Side-chain substitutions in a minibinder against a Nocardia anti-sigma factor

The target, an anti-sigma factor from Nocardia or possibly one domain of it, had this sequence: MGMVEKVSPDAGTTAVGFQVPADAAQLMMVRALTETIALVADFGIDEATDIRLAVDEVVSALIVDAAAGSVIDCTFTASDTTMDVRVAAVTTTAGGPDTAGFGWHIVSTLTQWVKTESSDYDAAVGGHPTVVEFRWARGGTDVD

The starting design, a helical minibinder of 77 residues, was: SEDEERVEMFEELAEELEEAGGVDSEEFEEILEQIKEEIDEIWELLDAGEDPSEIRRLMSSVAKKLFKLRDIINANQ

Here is the predicted structure of the unmutated complex.
Amino acid sequence: MGMVEKVSPDAGTTAVGFQVPADAAQLMMVRALTETIALVADFGIDEATDIRLAVDEVVSALIVDAAAGSVIDCTFTASDTTMDVRVAAVTTTAGGPDTAGFGWHIVSTLTQWVKTESSDYDAAVGGHPTVVEFRWARGGTDVD
Amino acid sequence: SEDEERVEMFEELAEELEEAGGVDSEEFEEILEQIKEEIDEIWELLDAGEDPSEIRRLMSSVAKKLFKLRDIINANQ
């Protein structure tokens, strides 16, 4: 699975993404691609590490409940001071990641905001379309 | 405040990991102690009404260490 640059409607932003099989064996690839994407977008090493940790936790949580044979689709949209990440999966249950759980609380701390939405079962894809989105922001996680 | 709520949550998560640990690991105990020290430092800054950027840095540091403790626990399961 390779990287695909996605067109952004906002001037001064760039969107890129990748798809990997929903399999824990792919987490090493997800980590490497995420770090590379963040560094290419001109985030520093420590900033890229924060982004990678958040992605790793979100992708790991989705893989646990992923429908057999499904893929994880990650999209990264960078601005000068933020990285917006959208992770799409097909899960076997509705509800998405446990928002009261350990990993969600940590991701919520590392990011400006994080949210998830899961749709009704879709027979065409064999599960529940589920999305997690978050924004990592340079300079803080506080609400304005 | 939101910062106070997050620090309280970190305290709860650290306690949960400590209780769940059952890990005979010097690394685990060292990281847990570092978390407690950083949480104390965050409270001191919050009480003083000081430097929100330093509070944010410490929050991130604690969050990363909490992930590390969870990884150590999972590796010993």

The site centered on a helical stretch of the target carrying F102, H105, I106, T109 and L110, with L53 and E57 alongside. From the binder's first helix, R6, M9, F10, L13 and L17 lay along that stretch. From its third, A63, K64, L66 and F67 made nonpolar contacts, and R70 paired with the target's E57. All structures and binding changes described here came from computation, and none was observed experimentally. Each mutant was built on the best design so far, called the current lead, and compared with it. Substitutions always refer to the binder.

The mutant with A63R and R70Y came out far behind in the prediction. Binder A63 had rested against target L110, while R70 had formed a salt bridge with target E57 and lain against F102. The mutant could not be placed reliably on the target, so neither new side chain could be assessed.

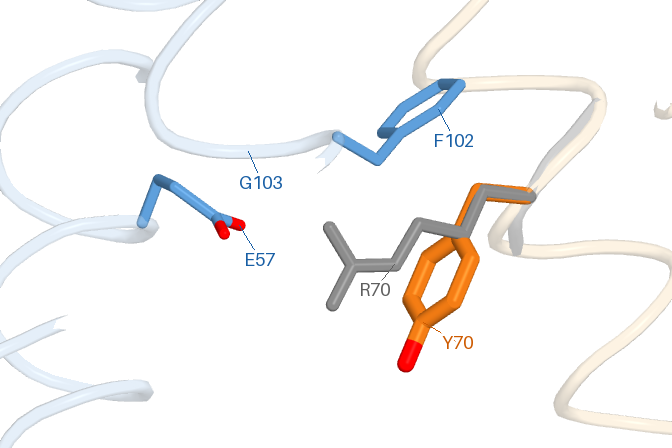
R70Y near target E57, F102 and G103, with the mutant overlaid on the earlier pose, the old side chain gray, the new one orange and target residues blue. Dashes in these pictures mark polar contacts in a single prediction; the description keeps to bonds found in a majority of the models.

R70N alone ranked far lower, also without a dependable binding pose. Arginine has a long hydrocarbon stem, suited to lying on the target's F102 ring, and a positive tip, suited to E57. Short, neutral asparagine probably could do neither job.

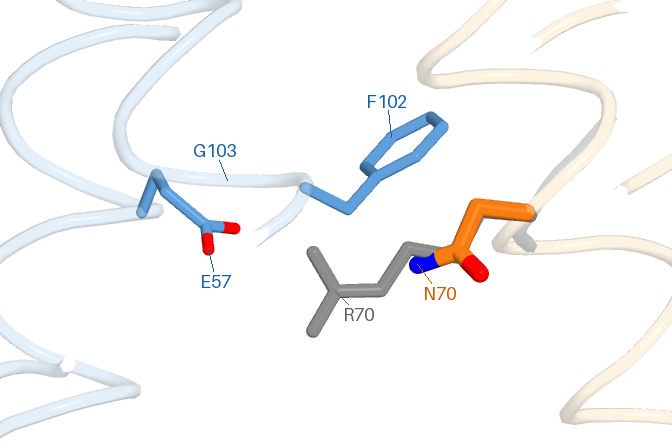
R70N near target E57, F102 and G103, with the mutant overlaid on the earlier pose.

Together, M9L, F10T and L66M were predicted to impair binding. Binder L9 still touched target H105, and M66 still met F102 and I106. The clearest difference was at position 10, where threonine hydrogen-bonded to H105 but gave up phenylalanine's packing against I106 and T109. That may have been a poor exchange, though it was not tested separately.

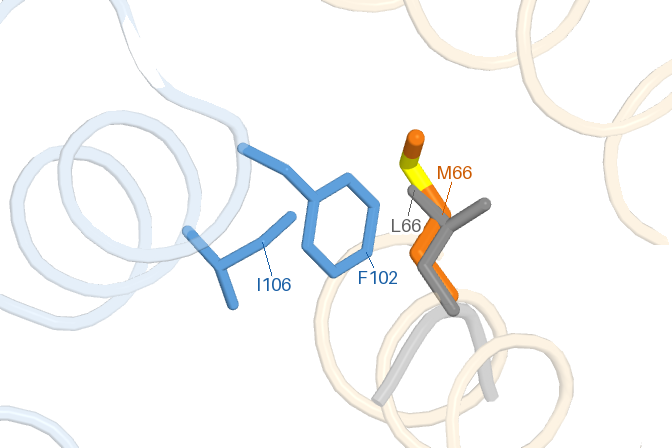
L66M beside target F102 and I106.

A mutant carrying A63M, K64H and R70I ranked far lower, and its position on the target was uncertain. The original side chains had touched target L110, L53, E57 and F102. Isoleucine cannot form a salt bridge with E57, which could explain the result, although the other substitutions may have contributed.

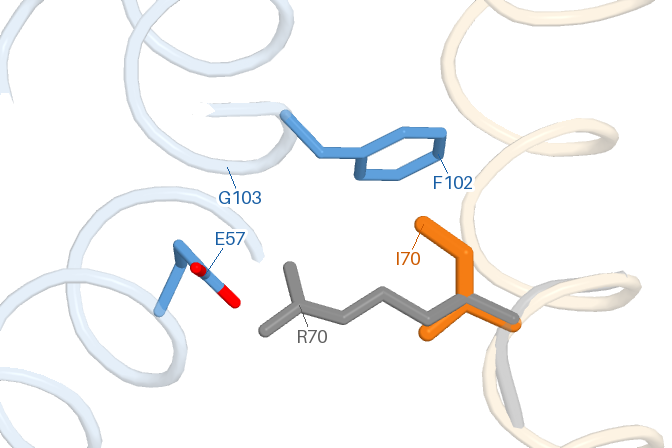
R70I near target E57, F102 and G103, with the mutant overlaid on the earlier pose.

The pair L13A and K64S came out behind in the prediction. Binder L13 had spanned target F102 and H105, whereas alanine reached only F102. Serine at 64 kept the contact with target L53 but lacked lysine's length and charge. Either shortening could have cost useful surface.

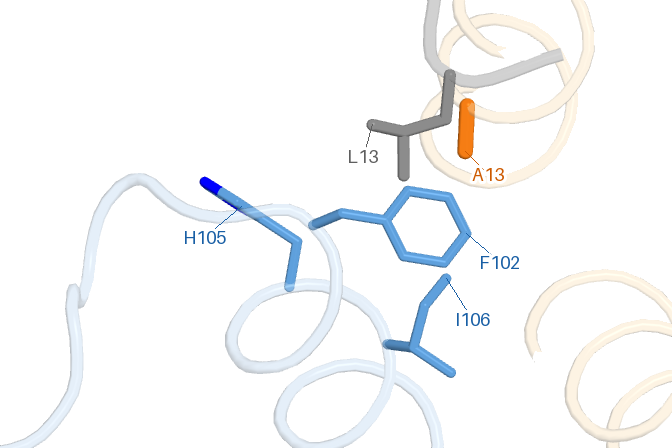
L13A beside target F102, H105 and I106.

R6T with L13Q also ranked lower. Binder R6 had lain against target T109 and hydrogen-bonded to T141, but threonine only grazed H105 and T109. Glutamine at 13 kept F102 and lost H105. The binder shifted, separating its L17 from F102, A63 from L110 and L66 from I106. The starting design remained the current lead.

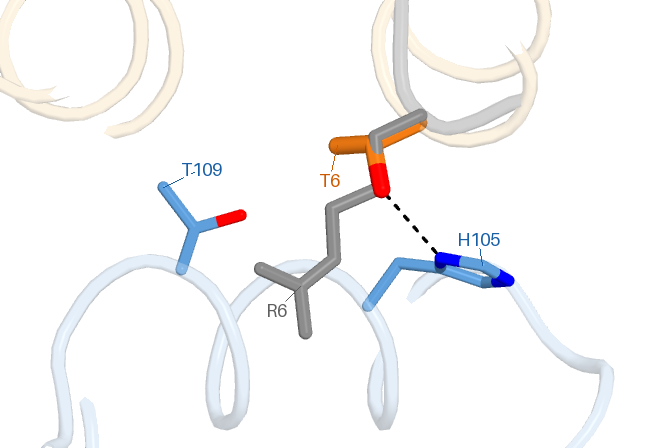
R6T near target H105 and T109, with the old binder overlaid on the new pose.

I31T and F67V were predicted to improve binding greatly, and this mutant became the current lead. Position 31, in the binder's second helix, had no lasting target contact in either form. F67 had touched target L53, E57, F102 and I106, while valine kept just F102 and I106. The binder settled differently: its R6 gained a hydrogen bond to T109, A63 moved from L110 to T109, L17 left F102, and L66 left I106. The smaller side chain at 67 may have allowed a better fit, but an effect of I31T could not be excluded.

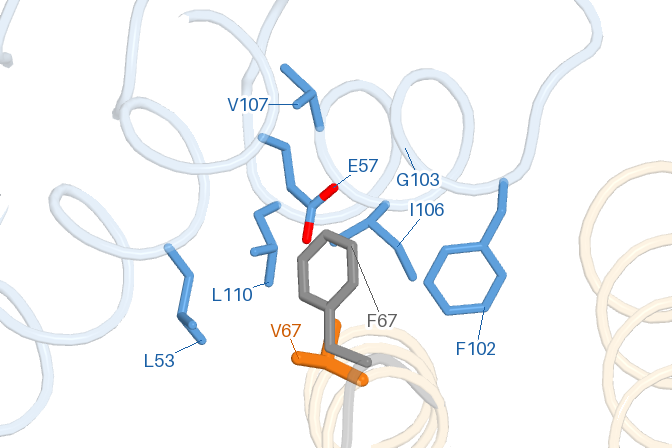
F67V among target L53, E57, F102, G103, I106, V107 and L110.

Combining R56E, M59L and R70Y put the mutant far behind in the prediction, with no trustworthy pose. Binder R56 had only skimmed target G139 and G140, and M59 had skimmed T109. R70 had still been paired with E57 and resting on F102, making its replacement the likeliest cause.

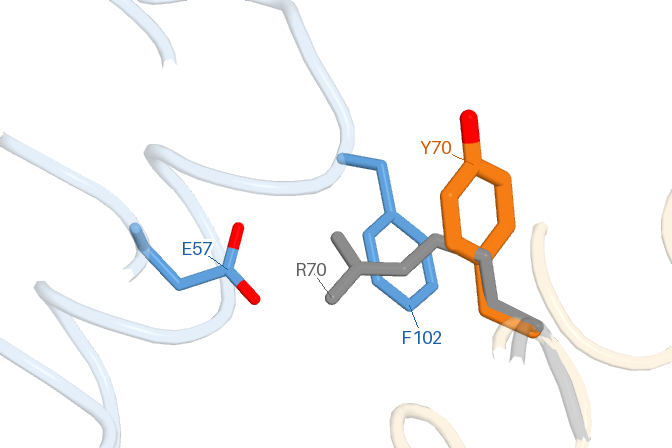
R70Y near target E57 and F102, with the mutant overlaid on the earlier pose.

N74R left predicted binding essentially unchanged and was not kept. Neither side chain held a contact with the target, so the added charge apparently found no partner. Elsewhere, binder L17 regained target F102 while K64 lost L53.

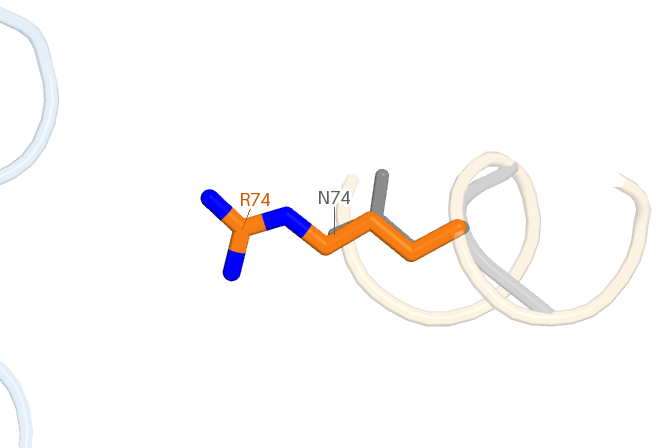
N74R, with no target residue close enough to be drawn.

S60V ranked higher and joined the current lead. Serine and valine both just brushed target T109 and L110, and binder K64 lost its contact with L53. A nonpolar group may have suited the edge of L110 better than a hydroxyl, but the contacts did not explain the gain.

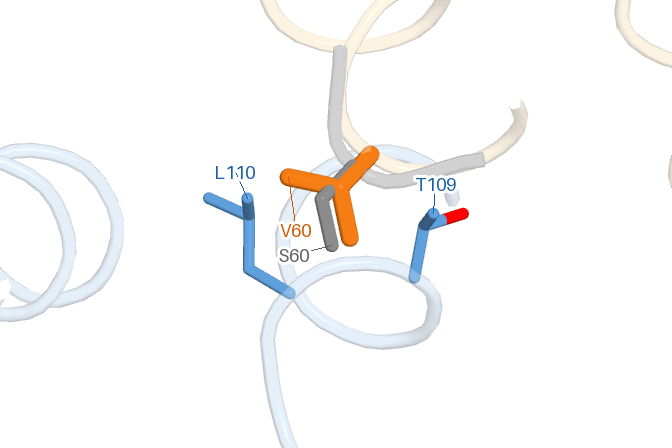
S60V beside target T109 and L110.

R6T, this time alone, was predicted to impair binding. Arginine had both lain against target T109 and hydrogen-bonded to it, whereas threonine made only a glancing contact. It was probably too short to do the same work.

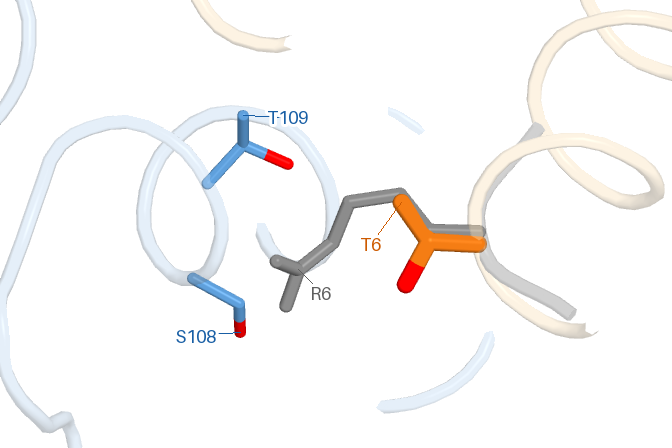
R6T near target S108 and T109.

With F10P, the mutant ranked far lower. Phenylalanine had rested on target T109, but proline had no persistent contact. Binder R6 also lost its hold on T109, and M9 left H105. Proline lacks the backbone NH that a helix needs for hydrogen bonding, so it probably disturbed this whole stretch of the first helix.

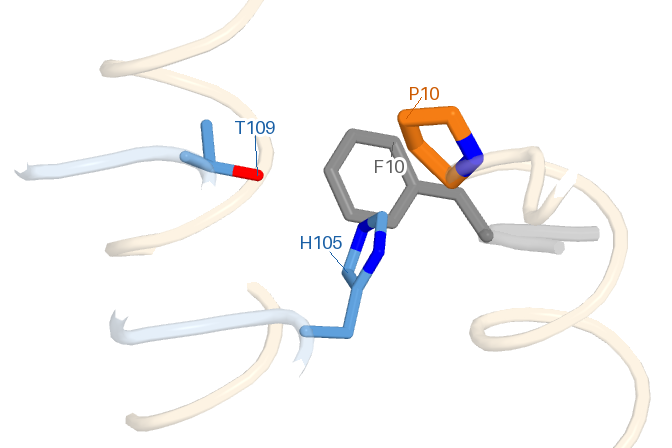
F10P near target H105 and T109.

A63I came out far behind in the prediction. Alanine had touched target T109, and isoleucine reached I106 and L110 as well. However, binder R6 lost its hydrogen bond to T109, and V67 lost F102. The larger side chain seemed to act as a wedge, gaining local contacts at the expense of the overall fit.

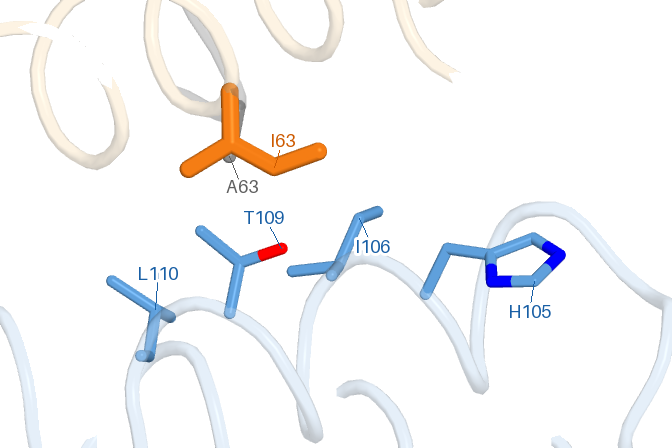
A63I among target H105, I106, T109 and L110.

L13K with L66Q was predicted to impair binding severely. Both leucines had pressed against target F102. In the mutant, which adopted a different pose, K13 had no stable contact and Q66 hydrogen-bonded to target E57. That bond apparently could not replace the nonpolar cover around the aromatic ring.

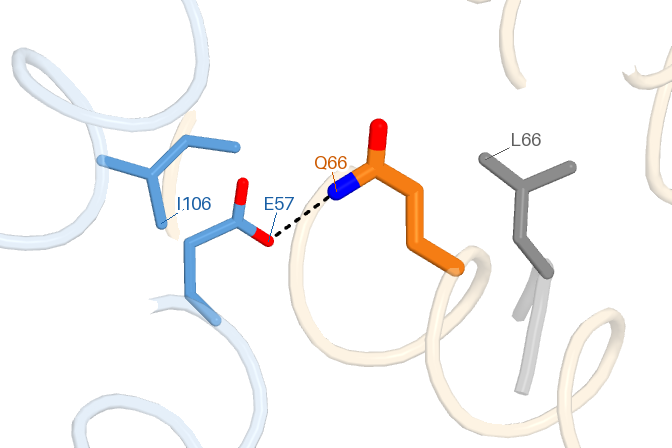
L66Q near target E57 and I106, with the old binder overlaid on the new pose.

The M59L and L66F mutant ranked far lower. Position 59 still grazed target T109, and position 66 still met F102. Binder R6 even gained contact with S108, and V60 with L110. These contacts did not account for the drop, though a rigid ring at 66 may have fitted less well than leucine.

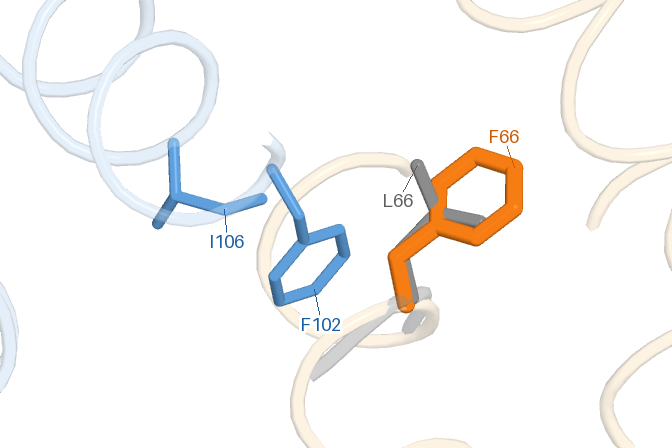
L66F beside target F102 and I106.

R6N, L13Q and L17I together came out behind in the prediction. Asparagine hydrogen-bonded to target H105 and T109 but lacked arginine's packing. Q13 stayed on F102, while I17 lost the contact leucine had made with it in this comparison. Binder E2 gained a hydrogen bond to S108, and M9 and F10 reached F102 as V67 and R70 left it. The added hydrogen bonds seemingly did not offset the lost packing.

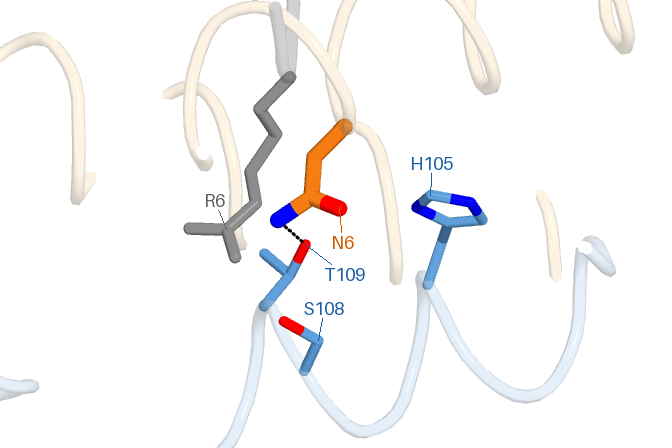
R6N near target H105, S108 and T109.

The prediction placed R6K with A63V behind the current lead. Lysine kept the positive charge but lost the hydrogen bond to target T109, only brushing it and S108. Valine at 63 added contacts with I106 and L110, while binder K64 lost L110 and V67 lost F102. This resembled the crowding suggested by A63I, although either substitution could have been responsible.

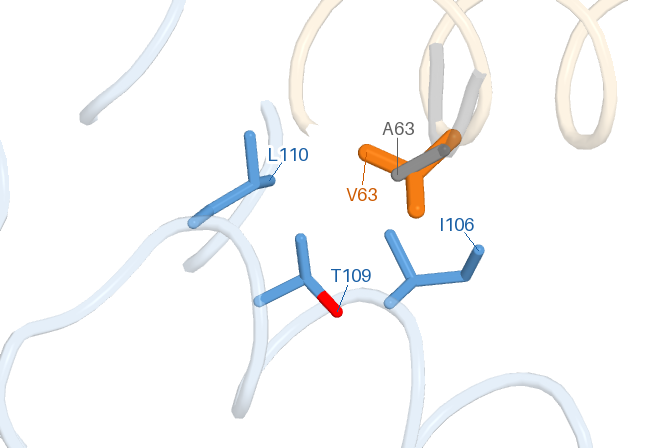
A63V beside target I106, T109 and L110.

M9I, F10L and M59N were predicted to improve binding, giving a new current lead. Isoleucine kept methionine's contact with target H105, leucine touched T109 more lightly than phenylalanine had, and position 59 remained at the fringe of T109. Binder R6 gained packing against S108, while V67 lost F102. The contacts offered no clear explanation, and no single substitution could be credited.

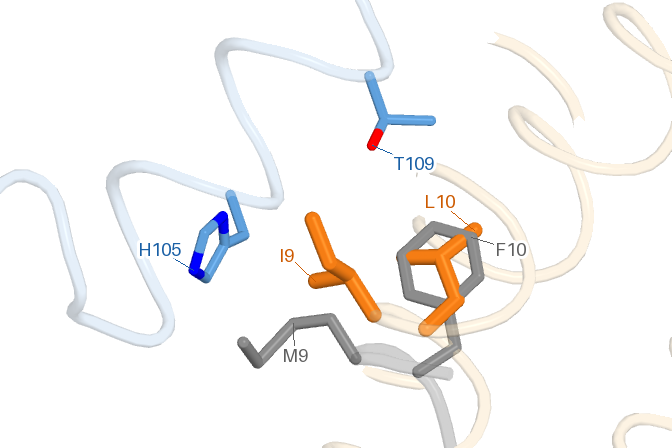
M9I and F10L beside target H105 and T109.

That mutant was the best overall and ranked far above the starting design. It carried M9I, F10L, I31T, M59N, S60V and F67V, and its confidently modelled interface also included a salt bridge between binder K64 and target D50. Its sequence was: SEDEERVEILEELAEELEEAGGVDSEEFEETLEQIKEEIDEIWELLDAGEDPSEIRRLNVSVAKKLVKLRDIINANQ

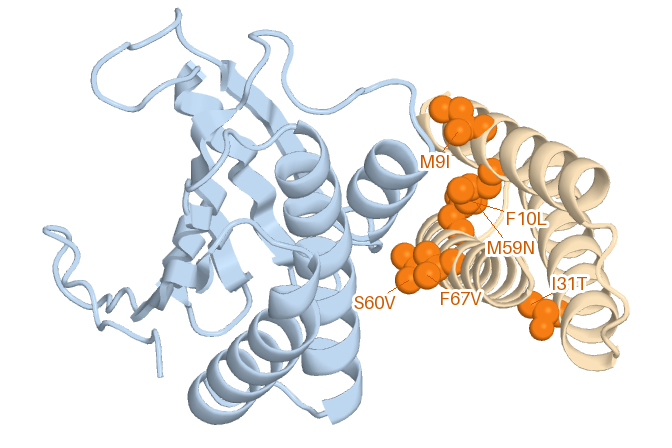
The whole final complex, with the target pale blue, the binder pale orange and side chains that differ from the start shown as orange spheres.

The predictions favored a binder that covered the target's nonpolar patch and had an arginine at each end of it. Binder R70 paired with target E57 and lay on F102, and every mutant lacking it lost a reliable pose. Binder R6 supplied packing and a hydrogen bond at T109, and mutants with threonine, asparagine or lysine there all ranked lower. Between them, the preferred design had leucines at 13, 17 and 66 around F102, isoleucine at 9 against H105, and valine at 67 against L53 and I106. Valine was favored over serine at 60, and alanine over larger residues at 63. The predictions argued against proline at 10, extra bulk at 63, and combinations that put polar residues around F102 or an aromatic ring at 66. Well-fitted side chains appeared to matter more than additional contacts.